# Pairing a minibinder with a strand of a YHS domain protein

The site on this YHS domain-containing (seleno)protein, from an uncultured Ruegeria species, combines an exposed strand, greasy side chains and charges of both signs. A binder has to satisfy the backbone and cover the nonpolar surface without stranding those charges.

Target: MFYTANGLAVSGYDAVTYFKIGTPMPGKPDISLMWKGAVWRFASEENRDRFERNPRAFAPQFGGYCAYAMVQGLLSSTDPRAWQIVDGKLYLTHSATIERVWKQNVSQNIREAEGHWPQVLYH

Starting 63-residue minibinder: DGERTLVIELEHVYPDMGGELKTFRFVVTDDESDKENVLSFLRKEGFPQVEAVRRLIEEFRAQ

Backbone model:
């Protein structure tokens, strides 16, 4: 289960560009695929090819829900421009303000958020 | 991490869009839920290929 905005994972941003070039980029509507009930868009055919060969390598943690809200076992929307990669894993947060708070205790926040995911989906 | 995936590409015609042909691309991993996500979508959208796709996914998973 992934957070979606209008059916789009990562609000239609390319999940691969975070890893490949370290920047969020909107995906193109005509370069897409469907996985786990969401539409994933990409900035290039090459990025879509990379994703489809190993989607778990690029998909955001916690289904793309706000990683900081997940510390409290809550589901919240995310901003694709409020992001961080930690140990090769993509985390999204609700806003730049929440991103700054999230970054203050990243290792602890990840451990606590992992305690709620994915069980939070069923309560 | 050595993940295997199956890519399925289908074309579908939506009558309420002037008969426009639309292409759908799906990724299926070894996660059991991926099969049901794809099949549920195909049933909901009226694709005639549901059974053929089910068999293709099952063959992929049996490898």
């Amino acid at each position: 289960m992934f957070y979606t905005a209008n059916g789009l994972a990562v609000s239609g941003y390319d999940a691969v560009t975070y890893f490949k070039i370290g920047t969020p980029m909107p995906g193109k509507p005509d370069i897409s695929l469907m996985w786990k009930g969401a539409v994933w868009r990409f900035a290039s055919e090459e990025n879509r090819d990379r994703f489809e060969r190993n989607p778990r390598a690029f998909a955001p943690q916690f289904g793309g829900y706000c990683a900081y809200a997940m510390v409290q076992g809550l589901l919240s929307s995310t901003d694709p421009r409020a992001w961080q990669i930690v140990d090769g894993k993509l985390y999204l947060t609700h806003s730049a303000t929440i991103e700054r708070v999230w970054k203050q205790n990243v290792s602890q926040n990840i451990r606590e958020a992992e305690g709620h995911w994915p069980q939070v989906l069923y309560h | 991490d050595g993940e295997r995936t199956l890519v399925i590409e289908l074309e579908h015609v939506y009558p309420d869009m002037g008969g426009e042909l639309k292409t759908f691309r799906f990724v299926v991993t070894d996660d059991e839920s991926d099969k049901e996500n794809v099949l549920s979508f195909l049933r909901k959208e009226g694709f005639p290929q549901v059974e053929a796709v089910r068999r293709l996914i099952e063959e992929f998973r049996a490898q």

The binder's second strand hydrogen-bonds to the backbone of target Met34, while acidic binder residues meet target Lys36 and Arg56. All structures and binding changes here are computed by a prediction model, not measured. Each variant is compared with its parent, the best design so far.

## V7L and F26V

Binder Val7 rests against target Glu52, and binder Phe26 against target Met34. Looking at V7L with F26V, the predicted binding verdict is strongly unfavorable. No reliable complex emerges. Losing the ring may uncover the methionine, or leucine may crowd the interface.

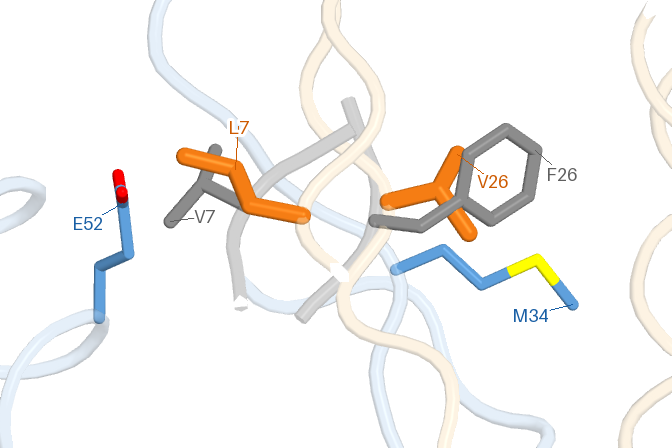
V7L and F26V beside target Met34 and Glu52, with old side chains gray, new ones orange and target residues blue. Throughout, dashed lines are the polar contacts of just the one model drawn; some don't hold up in repeat predictions, and the text doesn't count them.

## V7N and R25L

Binder Val7 touches target Glu52, while binder Arg25 forms a salt bridge with that glutamate and lies along target Leu33 and Arg48. Relative to the parent, this pair greatly weakens the predicted association. The model cannot place the binder with confidence. Leucine cannot form the salt bridge and asparagine suits a strand poorly, so either could be responsible.

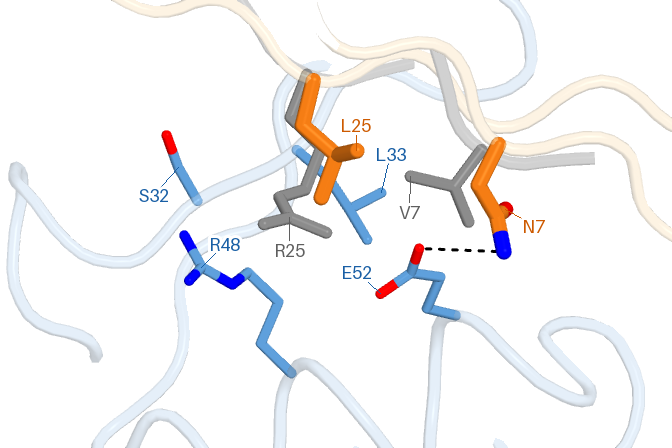
R25L and V7N with target Ser32, Leu33, Arg48 and Glu52.

## V27L

Binder Val27, on the second strand, contacts target Leu33, Trp35 and Glu52 and hydrogen-bonds to the Met34 backbone. In the V27L variant, modelled recognition of the target is greatly improved, and it becomes the parent. Leucine keeps those contacts and adds target Phe51 and Pro55, although binder Thr29 leaves Pro55. The longer side chain probably fills a hydrophobic hollow between the target's strand and helices.

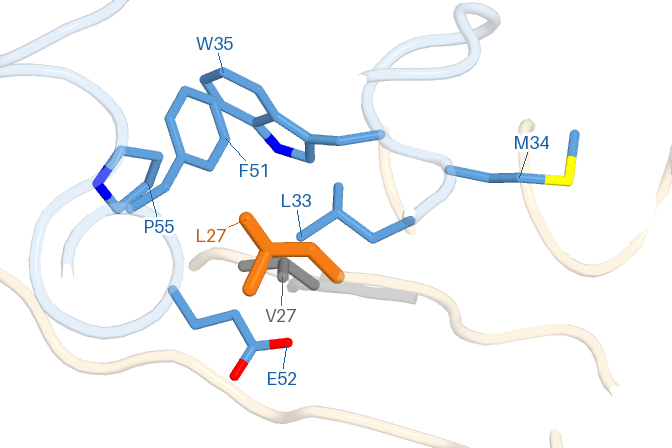
V27L among target Leu33, Met34, Trp35, Phe51, Glu52 and Pro55.

## L27I and F41Q

Binder Leu27 occupies that hollow, and Phe41, on the binder's first helix, touches target Met34. The prediction places L27I with F41Q far below the parent, without a dependable binding mode. Isoleucine branches closer to the backbone and may fit poorly, while glutamine gives the methionine a polar neighbor. Their effects cannot be separated.

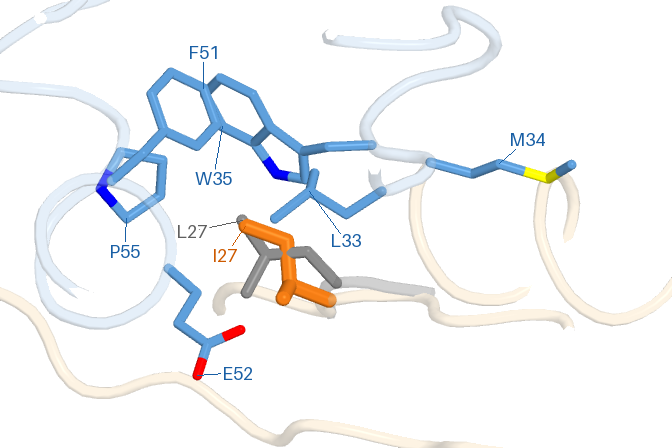
L27I among target Leu33, Met34, Trp35, Phe51, Glu52 and Pro55.

## K44R

Binder Lys44, on the first helix, has no lasting contact with the target. For K44R, the computed call on binding is neutral, and the parent stays. Arginine also makes no consistent contact, so exchanging positive side chains here probably leaves the interface undisturbed.

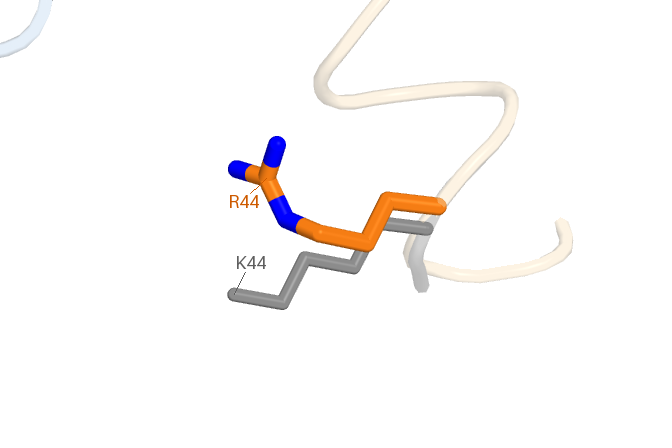
K44R, with no target residue close enough to draw.

## R25F and L27V

Binder Arg25 pairs with target Glu52, and binder Leu27 reaches target Phe51 and Pro55. One would expect the R25F and L27V variant to bind much more weakly than the parent. Its placement is uncertain. Returning to valine undoes the earlier gain, and phenylalanine probably adds to the cost by removing the salt bridge.

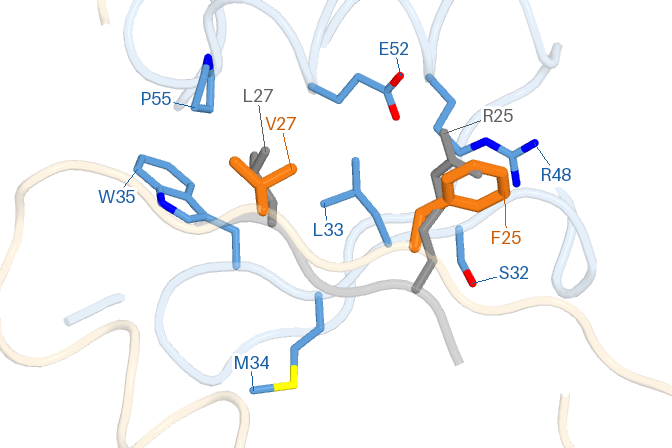
L27V and R25F with target Ser32, Leu33, Met34, Trp35, Arg48, Glu52 and Pro55.

## D1Y and F41I

Binder Asp1 grazes target Asn54, and binder Phe41 lies against target Met34. Looking at D1Y with F41I, the predicted verdict is unfavorable. Tyr1 finds no stable partner, while Ile41 still touches Met34. Binder Asp31 settles against target Lys36 but loses its salt bridge to Arg56, and binder Asn37 leaves Lys36. Isoleucine may cover the methionine less well, though neither substitution is isolated.

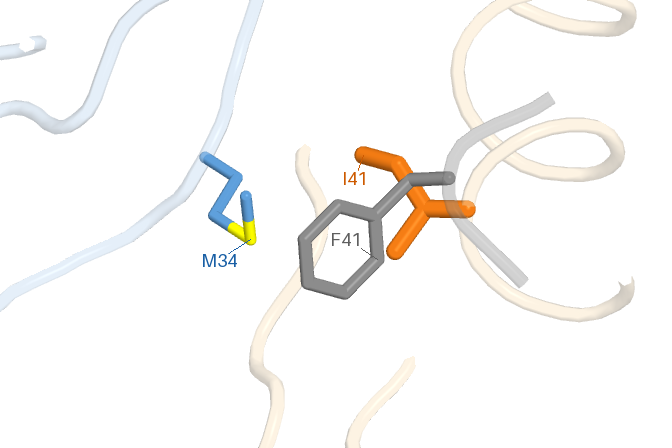
F41I beside target Met34.

## D31W

Binder Asp31, in a loop, forms salt bridges with target Lys36 and Arg56. Relative to the parent, D31W weakens the modelled association. Tryptophan makes no sustained contact, binder Glu3 and Thr5 leave target Pro55, and binder Thr29 replaces binder Asp34 in hydrogen-bonding to target Trp35. The likely cost is the loss of a carboxylate between two positive groups.

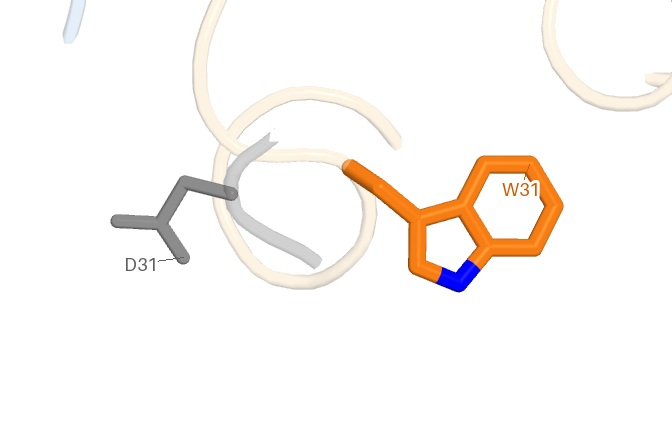
D31W, with the old binder overlaid on the new pose and no target residue close enough to draw.

## L27Y and T29I

Binder Leu27 sits in the hollow, and binder Thr29 leans on target Trp35. With L27Y and T29I, predicted recognition is far poorer than in the parent. No convincing pose is found. Tyrosine may be too bulky and polar for this space, but the isoleucine could also contribute.

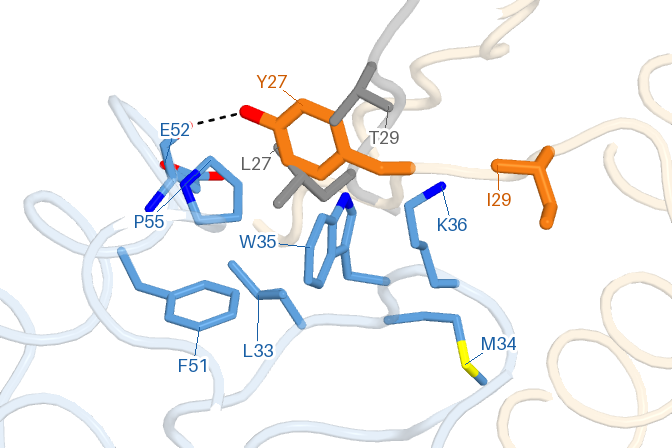
L27Y and T29I with target Leu33, Met34, Trp35, Lys36, Phe51, Glu52 and Pro55.

## G2P and D30E

In the parent, neither binder loop residue, Gly2 or Asp30, holds a regular contact with the target. The model places G2P with D30E above the parent, and both are carried forward. Pro2 now rests against target Asn54, while Glu30 remains unengaged. Binder Glu3 loses touch with target Pro55, and binder Asn37 loosens from target Lys36. Proline may help by stiffening the terminus and adding contact, but it is not tested alone.

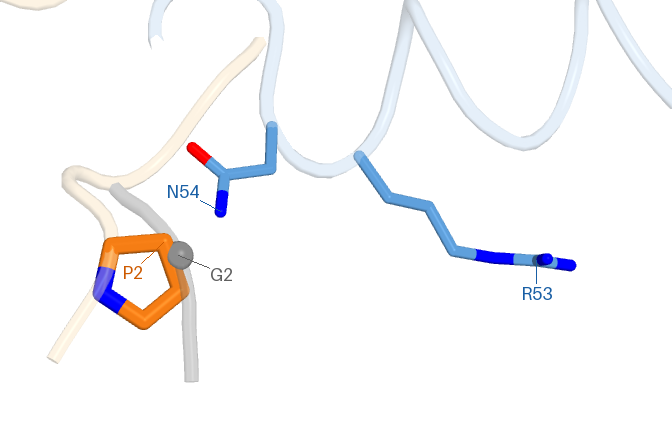
G2P near target Arg53 and Asn54.

## V53A

Binder Val53, on the second helix, has no persistent target contact. For V53A, the computed call is strongly unfavorable. Alanine stays off the target too, yet the interface rearranges. Binder Leu27 loses target Phe51, and binder Thr5 loses Pro55 and its hydrogen bond to the Glu52 backbone. New polar contacts with target Lys36 and Asp49 do not compensate. Valine may support the binder's fold and so position its contacting residues.

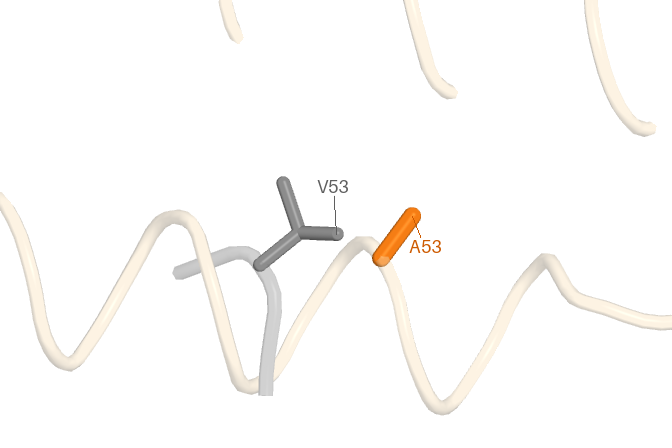
V53A, with no target residue close enough to draw.

## D31Y

Binder Asp31 still bridges target Lys36 and Arg56. One would expect D31Y to bind much more weakly than the parent. Tyrosine only brushes the two residues. As with tryptophan, an aromatic ring seems a poor replacement for negative charge here.

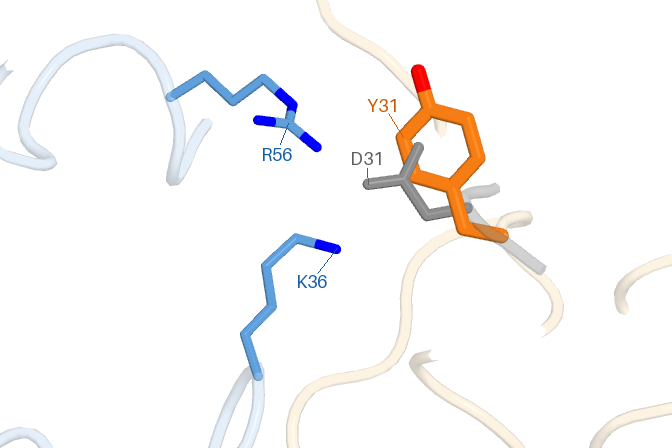
D31Y beside target Lys36 and Arg56.

## E3A and R25F

Binder Glu3 forms a salt bridge with target Arg56, and binder Arg25 forms one with target Glu52. Looking at E3A with R25F, the predicted verdict is strongly unfavorable. The model offers no trustworthy complex. Neither new side chain can pair with a charge, which plausibly explains the result without showing which loss matters more.

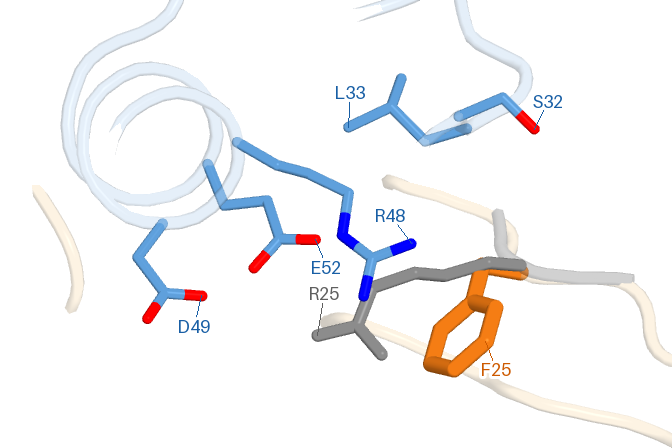
R25F overlaid on the earlier design's pose, with target Ser32, Leu33, Arg48, Asp49 and Glu52.

## L27A

Binder Leu27 touches target Leu33, Trp35, Phe51, Glu52 and Pro55. Relative to the parent, L27A sharply weakens the predicted association. The binder can no longer be confidently positioned. A methyl group probably leaves the hollow largely empty, consistent with leucine's advantage over valine.

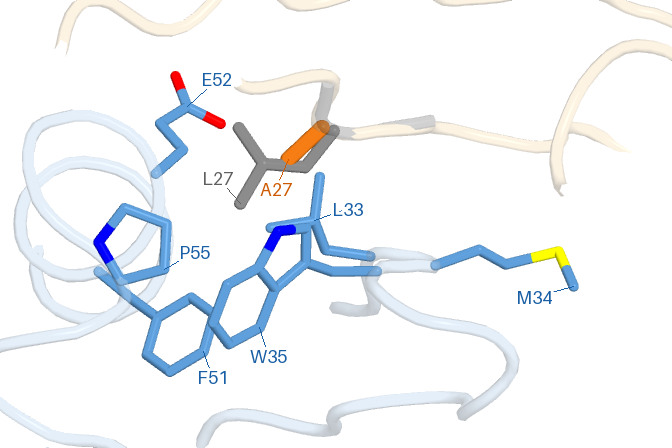
L27A among target Leu33, Met34, Trp35, Phe51, Glu52 and Pro55.

## N37D and F60W

Binder Asn37 skims target Lys36 and Gly37, while Phe60, on the binder's second helix, has no stable target contact. With N37D and F60W, modelled recognition is improved, and this variant becomes the parent. Asp37 makes the same faint contacts and Trp60 stays off the target, so contacts do not explain the gain. Attraction to Lys36 or better packing within the binder are possibilities.

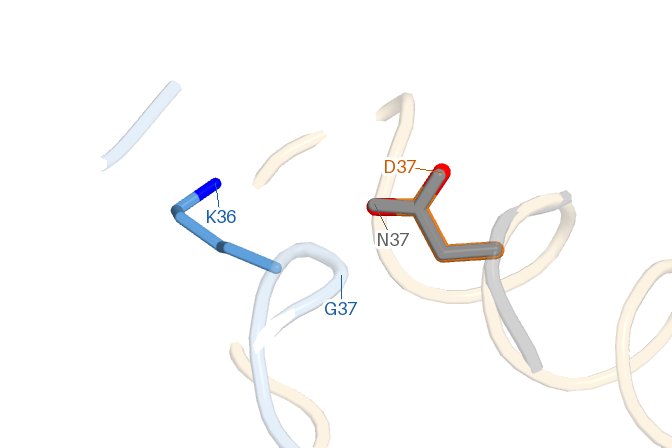
N37D near target Lys36 and Gly37.

## R25K

Binder Arg25 lies along target Leu33 and pairs with Glu52, close to the like charge of target Arg48. The prediction places R25K far below the parent. Lysine retains these contacts, but the pose shifts. Binder Leu27 loses target Phe51 and binder Thr5 loses Glu52 and Pro55, while contacts form at target Lys36 and Gly37. Charge alone seems insufficient, and arginine's reach and flat guanidinium group may hold the binder in position.

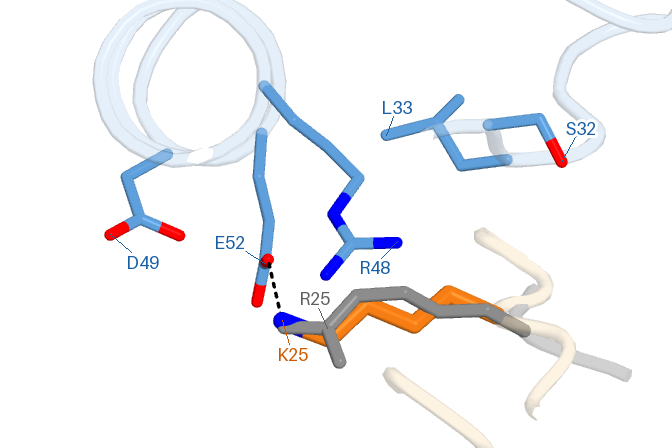
R25K with target Ser32, Leu33, Arg48, Asp49 and Glu52.

## The resulting design

The best design carries G2P, V27L, D30E, N37D and F60W. Its modelled interface is confident, and its predicted binding is far better than that of the start.

Final sequence: DPERTLVIELEHVYPDMGGELKTFRFLVTEDESDKEDVLSFLRKEGFPQVEAVRRLIEEWRAQ

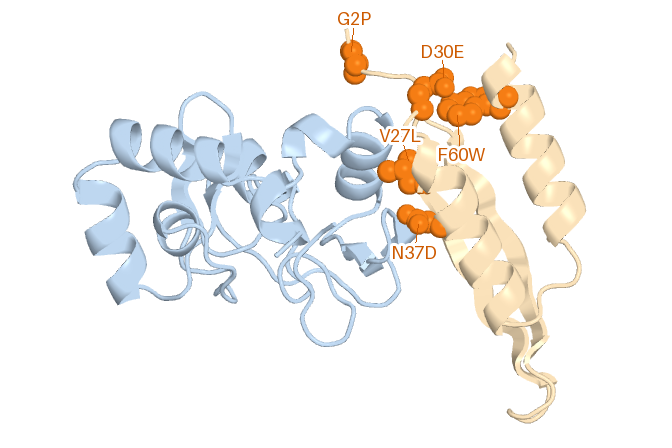
The final complex, with the target pale blue, the binder pale orange and side chains that differ from the start as orange spheres.

## What this target wants

The predictions favor a binder strand paired with the target's Met34 backbone, with leucine at binder position 27 reaching target Phe51 and Pro55. They also favor arginine at 25 opposite target Glu52, and aspartate at 31 between target Lys36 and Arg56. Single substitutions support all three choices.

Around these, the favored design keeps binder Phe26 and Phe41 against target Met34, Val7 against Glu52 and Glu3 paired with Arg56, although these are varied only in combination. Binder Thr5 and Asp34 supply hydrogen bonds that are not tested directly. Pro2 with Glu30, and Asp37 with Trp60, earn credit only as pairs.

The predictions argue against smaller side chains at binder position 27, lysine at 25, aromatic residues at 31, and trimming Val53 to alanine, even though it makes no lasting target contact.